# An antibody Fv at the surface of MJ0287

The starting design is an antibody Fv set against MJ0287, an uncharacterized protein from Methanocaldococcus jannaschii. All structures and binding effects described here come from computed models of the complex, not from measurements.

Target: MRIPPPLSNNKNRNRRYKRSQFEVIFEILHIIKEGEQIKTRIMYAANLDWRNFSKYIDFLISNGFIKKNKEKFELTELGKKLYSSLYELFEIMNSKP

Starting design: VH: QVQLQESGPGLVKPSETLSLTCTVSGFSIRNSLWHWVRQAPGKGLEWLGVINGLGLTNYNTPFTSRLTISVDTSKNQFSLKLSSVTAADTAVYYCARQREGTLEHWGQGTLVTVSS VL: EIVLTQSPDFQSVTPKEKVTITCRASQSVDEGLHWYQQKPDQSPKLLIKHANELESGIPSRFSGSGSGTDFTLTINSLEAEDAATYYCQQDDFTSLTFGQGTKLEIK

Backbone model:
Amino acid sequence: MRIPPPLSNNKNRNRRYKRSQFEVIFEILHIIKEGEQIKTRIMYAANLDWRNFSKYIDFLISNGFIKKNKEKFELTELGKKLYSSLYELFEIMNSKP
Amino acid sequence: QVQLQESGPGLVKPSETLSLTCTVSGFSIRNSLWHWVRQAPGKGLEWLGVINGLGLTNYNTPFTSRLTISVDTSKNQFSLKLSSVTAADTAVYYCARQREGTLEHWGQGTLVTVSS
Amino acid sequence: EIVLTQSPDFQSVTPKEKVTITCRASQSVDEGLHWYQQKPDQSPKLLIKHANELESGIPSRFSGSGSGTDFTLTINSLEAEDAATYYCQQDDFTSLTFGQGTKLEIK
């Protein structure tokens, strides 16, 4: 398992591999951390359809990992902790291929 | 309707650990944010920390070394432990449920006195 | 971390007068500021959410305004039952801060 690449418009990069839920969550958090706050832009950057994206957003909001202010999404302190934990997990898994 | 009830010893000796439990009824603890807030006699509200249904916590900075908040989803409860207490920890302790950034539901509060 | 400073700390007010309480945040919180009322021996009660949204069941004489760093709670035509301590609270959903409180007494 590898750390997801930086934010990009490459919607086909994951075509051969189904991402785990943790990989998708990490990508969404990363996109928001890097400054993308608009719902539809986050969805496209994460290469998700509306139904799957809505499920991830509902999970992230209800557990307090992201918040919504005036249609803009931001990481919470718990969201930053989750991001850091996932980053460390993926670093460990990638360091021993 | 969501109801929260604090429970635990009302008297704790200095240097010991203060331990409280909040029992939640009328709502599942799993998909919400749960807070502890305290109020020393005659003083203002002081936020202690939050836990989500997955067990992740964030603590107010002065308490990071002494505070532990935990969740037990099977009992629909979350708990507070504050170690090494002094008289300054005497307060009414509230548990509360967050909804959209507000603390919408509060317990009735329980007074904990730290005294010899 | 965000500090909330309320003004005044204490105010003695004649019934039916207009009361204004302010809350200043050390950093912008957009509209993520909420107001609570606490009467003696009671749990706090949510009055205003998101700067200006009146909570269901709260009398219309209460109102809130502001955005960013400067916020105001207004009580138009104070009633005797409004004698209480009022707190502002900012939210970062998972990192909360309360103002120090404003105690209102009735003359």

Numbering is sequential along each chain. VH Leu33, Leu54 and Leu56 cover a patch formed by target Phe59, Asn63, Gly64 and Phe65, while VH Asn52 hydrogen-bonds to the backbone of target Asn63. VH Thr57 and Asn58 hydrogen-bond to target Lys81. VL Glu31 and Asp92 form salt bridges with target Lys70 and Lys67, respectively, and VL Phe93 and Thr94 rest against target Thr76.

## The VH loops and the aromatic patch

VH N31F+L33Q+L54A+L56E scores below the starting design, the first incumbent. The mutant has no reliably modelled position on the target. It gives up all three leucines over the patch, so lost nonpolar packing is a plausible cause.

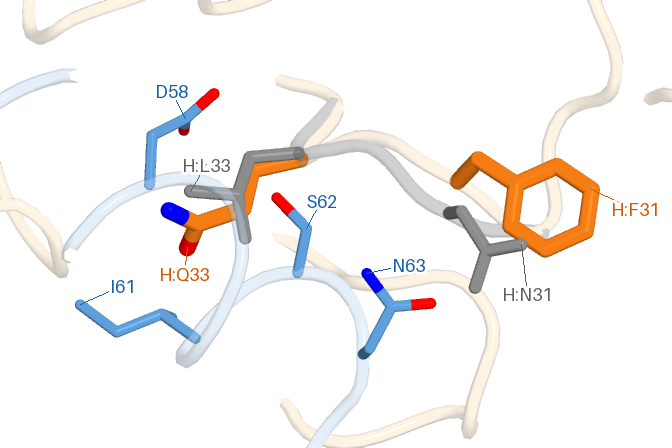
VH L33Q and N31F near target Asp58, Ile61, Ser62 and Asn63, with the old binder overlaid on the new pose, old side chains in gray, new ones in orange and target residues in blue. Here and below, any dashes link polar atoms that lie close in one sampled model; the text counts only contacts that most of the models share.

VH R30H+N31Y+L33S+N52Y is computed to be strongly unfavorable, and its placement is also uncertain. Serine offers less surface than the leucine that lay on target Gly64, and tyrosine may not fit where VH Asn52 met the target backbone.

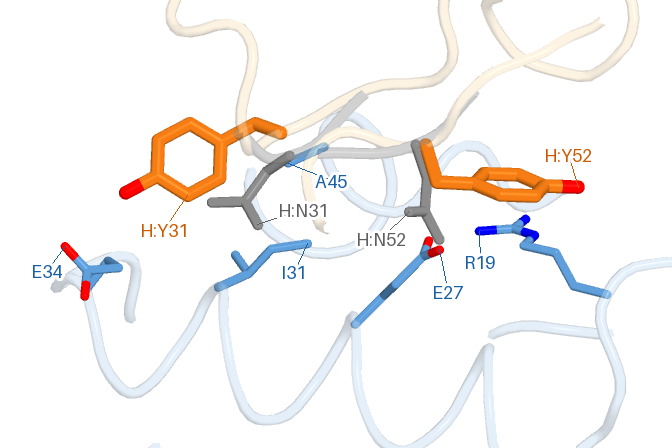
VH N31Y and N52Y, with target Arg19, Glu27, Ile31 and Glu34.

## Contacts across both chains

VH L56I with VL G32S+N52D+F93K scores slightly above the starting design and becomes the incumbent. VH Ile56 keeps the contact with target Phe65 and also reaches Leu78. VL Ser32 supplies a hydroxyl that glycine lacked and hydrogen-bonds to target Lys67, while VL Asp52 makes no lasting contact. VL Lys93 stays on target Thr76, loses the phenylalanine's packing on Lys67 and gains a backbone hydrogen bond with Glu77.

Target Lys67 also switches its salt bridge from VL Asp92 to VL Asp91, and VH Asn58 loses its bond to target Lys81. The small net gain cannot be assigned to one mutation.

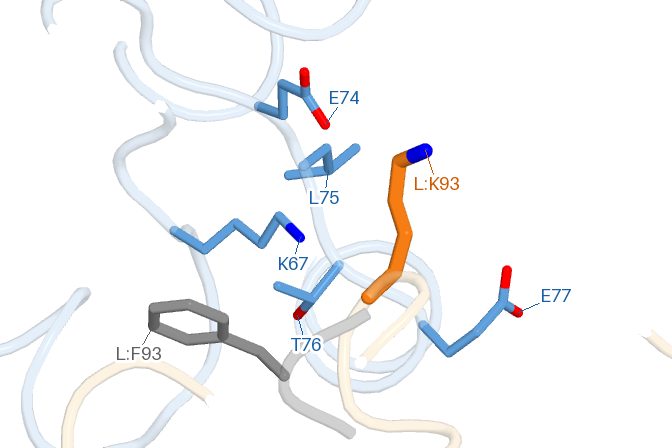
VL F93K beside target Lys67, Glu74, Thr76 and Glu77.

VH S32K+L54M+I56E with VL T94K is predicted to destabilize the complex greatly. No dependable pose emerges. Glutamate again replaces a nonpolar residue at VH 56, and burying its charge against target Phe65 and Leu78 would probably be costly, although the other mutations may contribute.

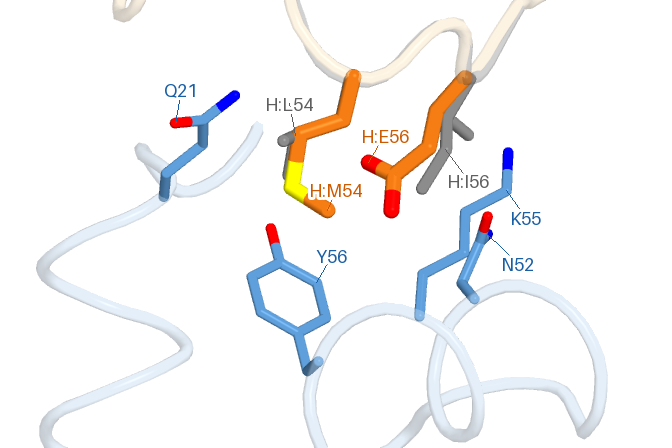
VH L54M and I56E, with target Gln21, Asn52, Lys55 and Tyr56.

The mutant carrying VH L33Q+N52H and VL D91L+T94F is expected to be a much weaker binder than the incumbent. Its new contacts cannot be trusted, but the old ones suggest reasons. Leucine cannot keep the salt bridge from VL Asp91 to target Lys67, and histidine may not reproduce the hydrogen-bond geometry of VH Asn52.

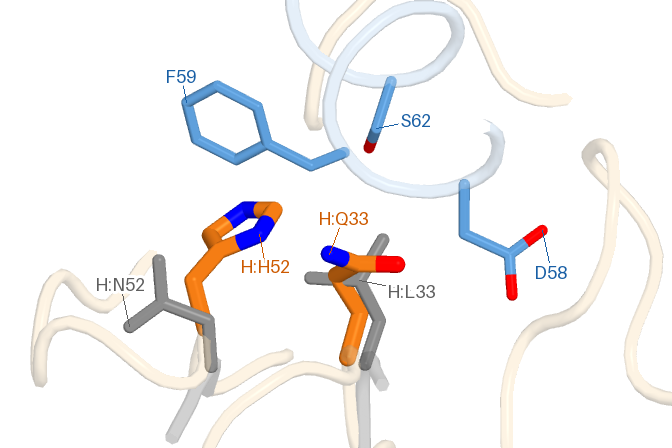
VH L33Q and N52H near target Asp58, Phe59 and Ser62.

VH S32R+N58K with VL E31S+K93H scores far below the incumbent and finds no well-defined binding mode. The acid paired with target Lys70 is gone, and VH 58, formerly near target Lys81, is now positive. Both changes could spoil the charge match with this lysine-rich surface.

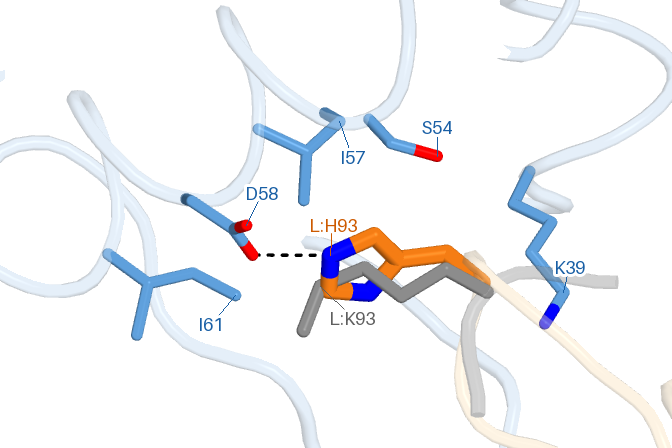
VL K93H, with target Lys39, Ser54, Ile57 and Asp58.

VH R30Y+N52Y+N58K with VL S32V is likewise computed to be highly unfavorable. With the pose unresolved, the cause can only be inferred. Valine lacks the hydroxyl that VL Ser32 offered target Lys67, and a bulky ring again replaces the compact amide of VH Asn52.

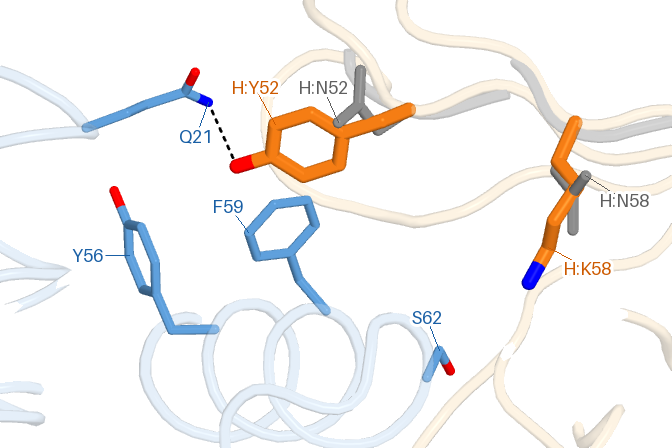
VH N52Y and N58K, with target Gln21, Tyr56, Phe59 and Ser62.

## The VH rim beside target Ser62 and Asn63

VH R30K alone scores level with the incumbent and is not kept. Arginine only grazed target Asn63, and lysine has no steady partner. VH Asn31 and Ser32 gain hydrogen bonds to the target while VL Asp30 and Lys93 lose theirs, changes that may offset each other.

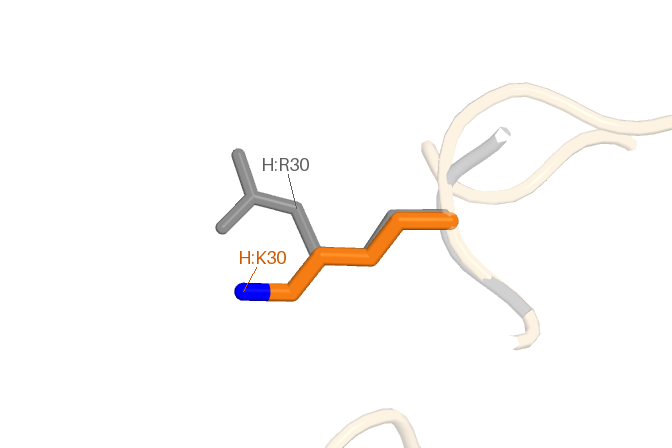
VH R30K, with no target residue close enough to be drawn.

VH N31K is also computed to be about neutral, so the incumbent stands. Either side chain merely brushes target Ser62, as might be expected of a rim position with room for a longer residue.

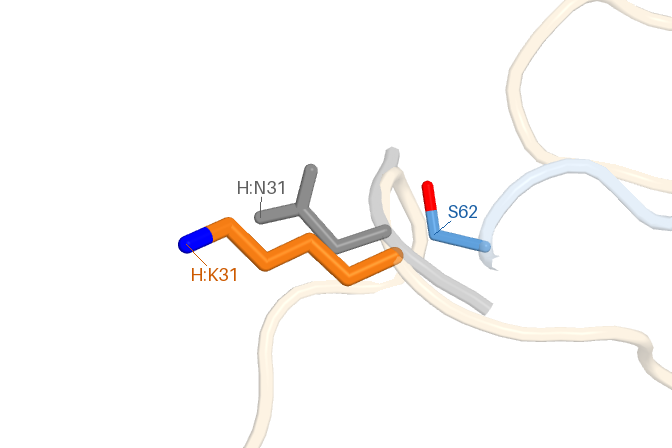
VH N31K beside target Ser62.

VH R30K+N31K+L33V+R99Y is predicted to stabilize the complex, and all four mutations are carried forward. The lysines remain peripheral, the smaller Val33 keeps its contact with target Asn63 but leaves Gly64, and neither residue at VH 99 steadily touches the target.

The new polar contacts lie across the interface. Target Lys70 exchanges its salt bridge with VL Glu31 for bridges with VL Asp52 and Glu53, and target Asn69 hydrogen-bonds to VL Ser32 in place of VL Asp30. Since each lysine is neutral alone, L33V or R99Y may let the Fv settle differently, but neither is tested separately.

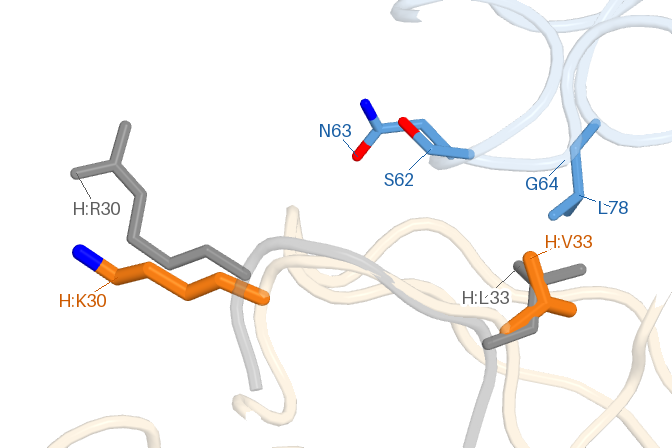
VH L33V and R30K, with target Ser62, Asn63, Gly64 and Leu78.

## CDR-H2 and the CDR3 loops

VH N52T+L54Y with VL D92Y+K93Q scores far below the new incumbent, and its pose is doubtful. Removing VL Asp92 might ease repulsion from target Glu74, but any such benefit is outweighed. Threonine may be too short to reach the backbone of target Asn63, and tyrosine may crowd target Phe59 and Phe65.

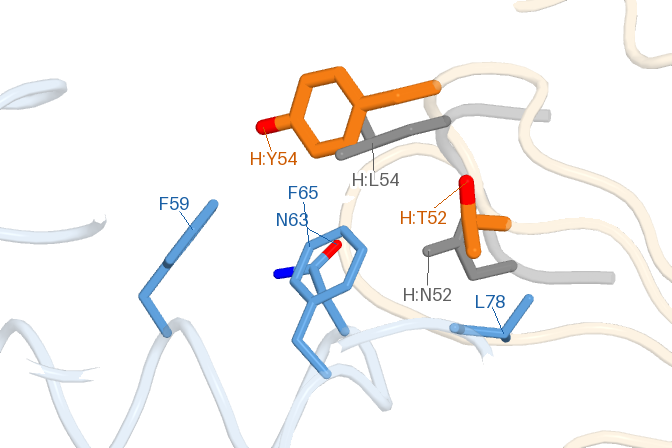
VH N52T and L54Y, with target Phe59, Asn63, Phe65 and Leu78.

For VH V33L+L54A with VL D91N+K93F, the prediction is a much weaker binder with no convincing placement. VH Leu33 and VL Phe93 were both accommodated in the starting design, so suspicion falls on the other mutations. Alanine would cover less of the aromatic patch, and asparagine lacks the charge that paired with target Lys67.

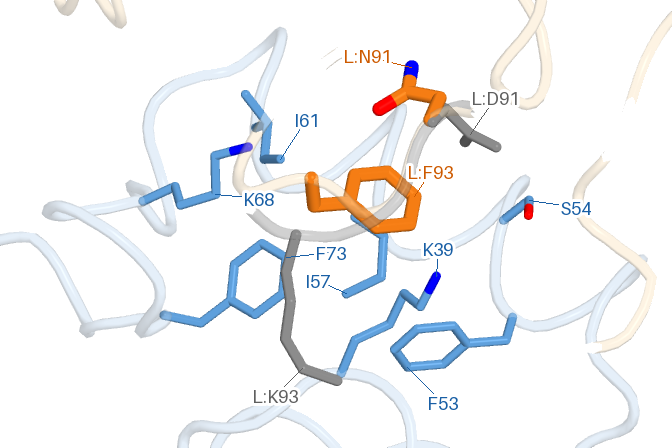
VL K93F and D91N, with target Lys39, Phe53, Ile57, Lys68 and Phe73.

VL T94M on its own is computed to be unfavorable and is discarded. Threonine only skimmed target Glu77, whereas methionine lies against target Gly64, Thr76 and Leu78. The contacts do not explain the loss, and they show that added packing need not improve a design.

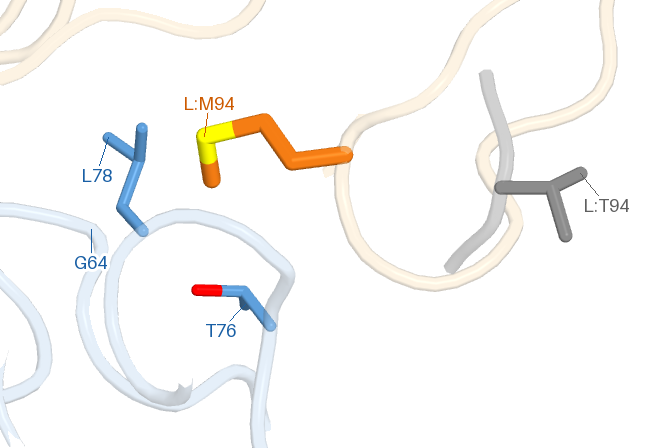
VL T94M against target Gly64, Thr76 and Leu78.

VH Q98N scores slightly above the incumbent and replaces it. The side chain becomes one methylene shorter, but neither amide makes a persistent target contact. Any effect is presumably indirect, perhaps through the shape of CDR-H3.

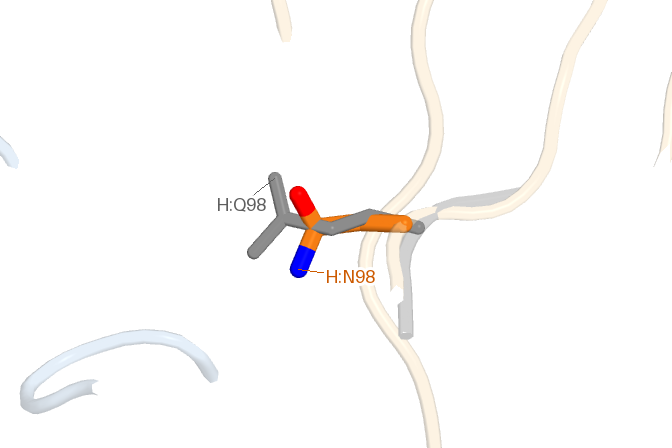
VH Q98N, with no target residue near enough to be shown.

## The interface as a whole

This last mutant is the best overall, combining VH R30K+N31K+L33V+L56I+Q98N+R99Y with VL G32S+N52D+F93K. It scores far above the starting design, although its modelled interface carries only moderate confidence.

Final design: VH: QVQLQESGPGLVKPSETLSLTCTVSGFSIKKSVWHWVRQAPGKGLEWLGVINGLGITNYNTPFTSRLTISVDTSKNQFSLKLSSVTAADTAVYYCARNYEGTLEHWGQGTLVTVSS VL: EIVLTQSPDFQSVTPKEKVTITCRASQSVDESLHWYQQKPDQSPKLLIKHADELESGIPSRFSGSGSGTDFTLTINSLEAEDAATYYCQQDDKTSLTFGQGTKLEIK

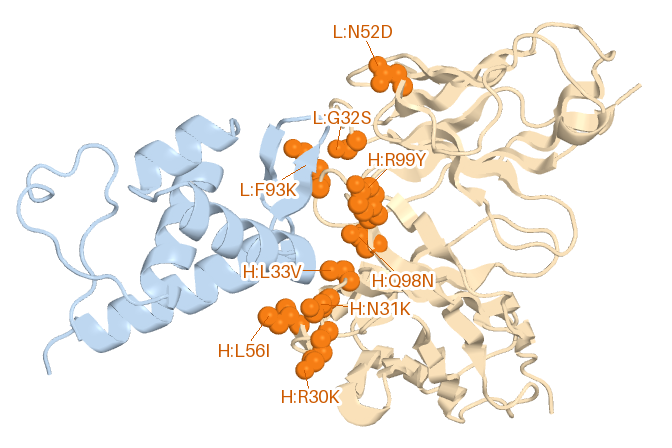
The final complex, with the target in pale blue, the binder in pale orange and side chains that differ from the start as orange spheres.

On the VH side, the predictions favor aliphatic residues around target Asn63 and Phe65: valine at 33, leucine at 54 and isoleucine at 56. Asparagine at VH 52 bonds to the target backbone, and the backbone of VH Thr57 meets target Lys81. VH 30 and 31 tolerate lysine. On the VL side, they favor acids facing the target's lysines, with Asp91 at Lys67 and Asp52 and Glu53 at Lys70, plus a small hydroxyl side chain at VL 32 for target Lys67 and Asn69.

The predictions disfavor methionine at VL 94. They also argue against replacing VH Asn52, VH Leu54 or VL Asp91, placing glutamate at VH 56, or adding positive charge at VH 32 or 58. These last cautions are less certain, because each rests on mutants with several changes at once.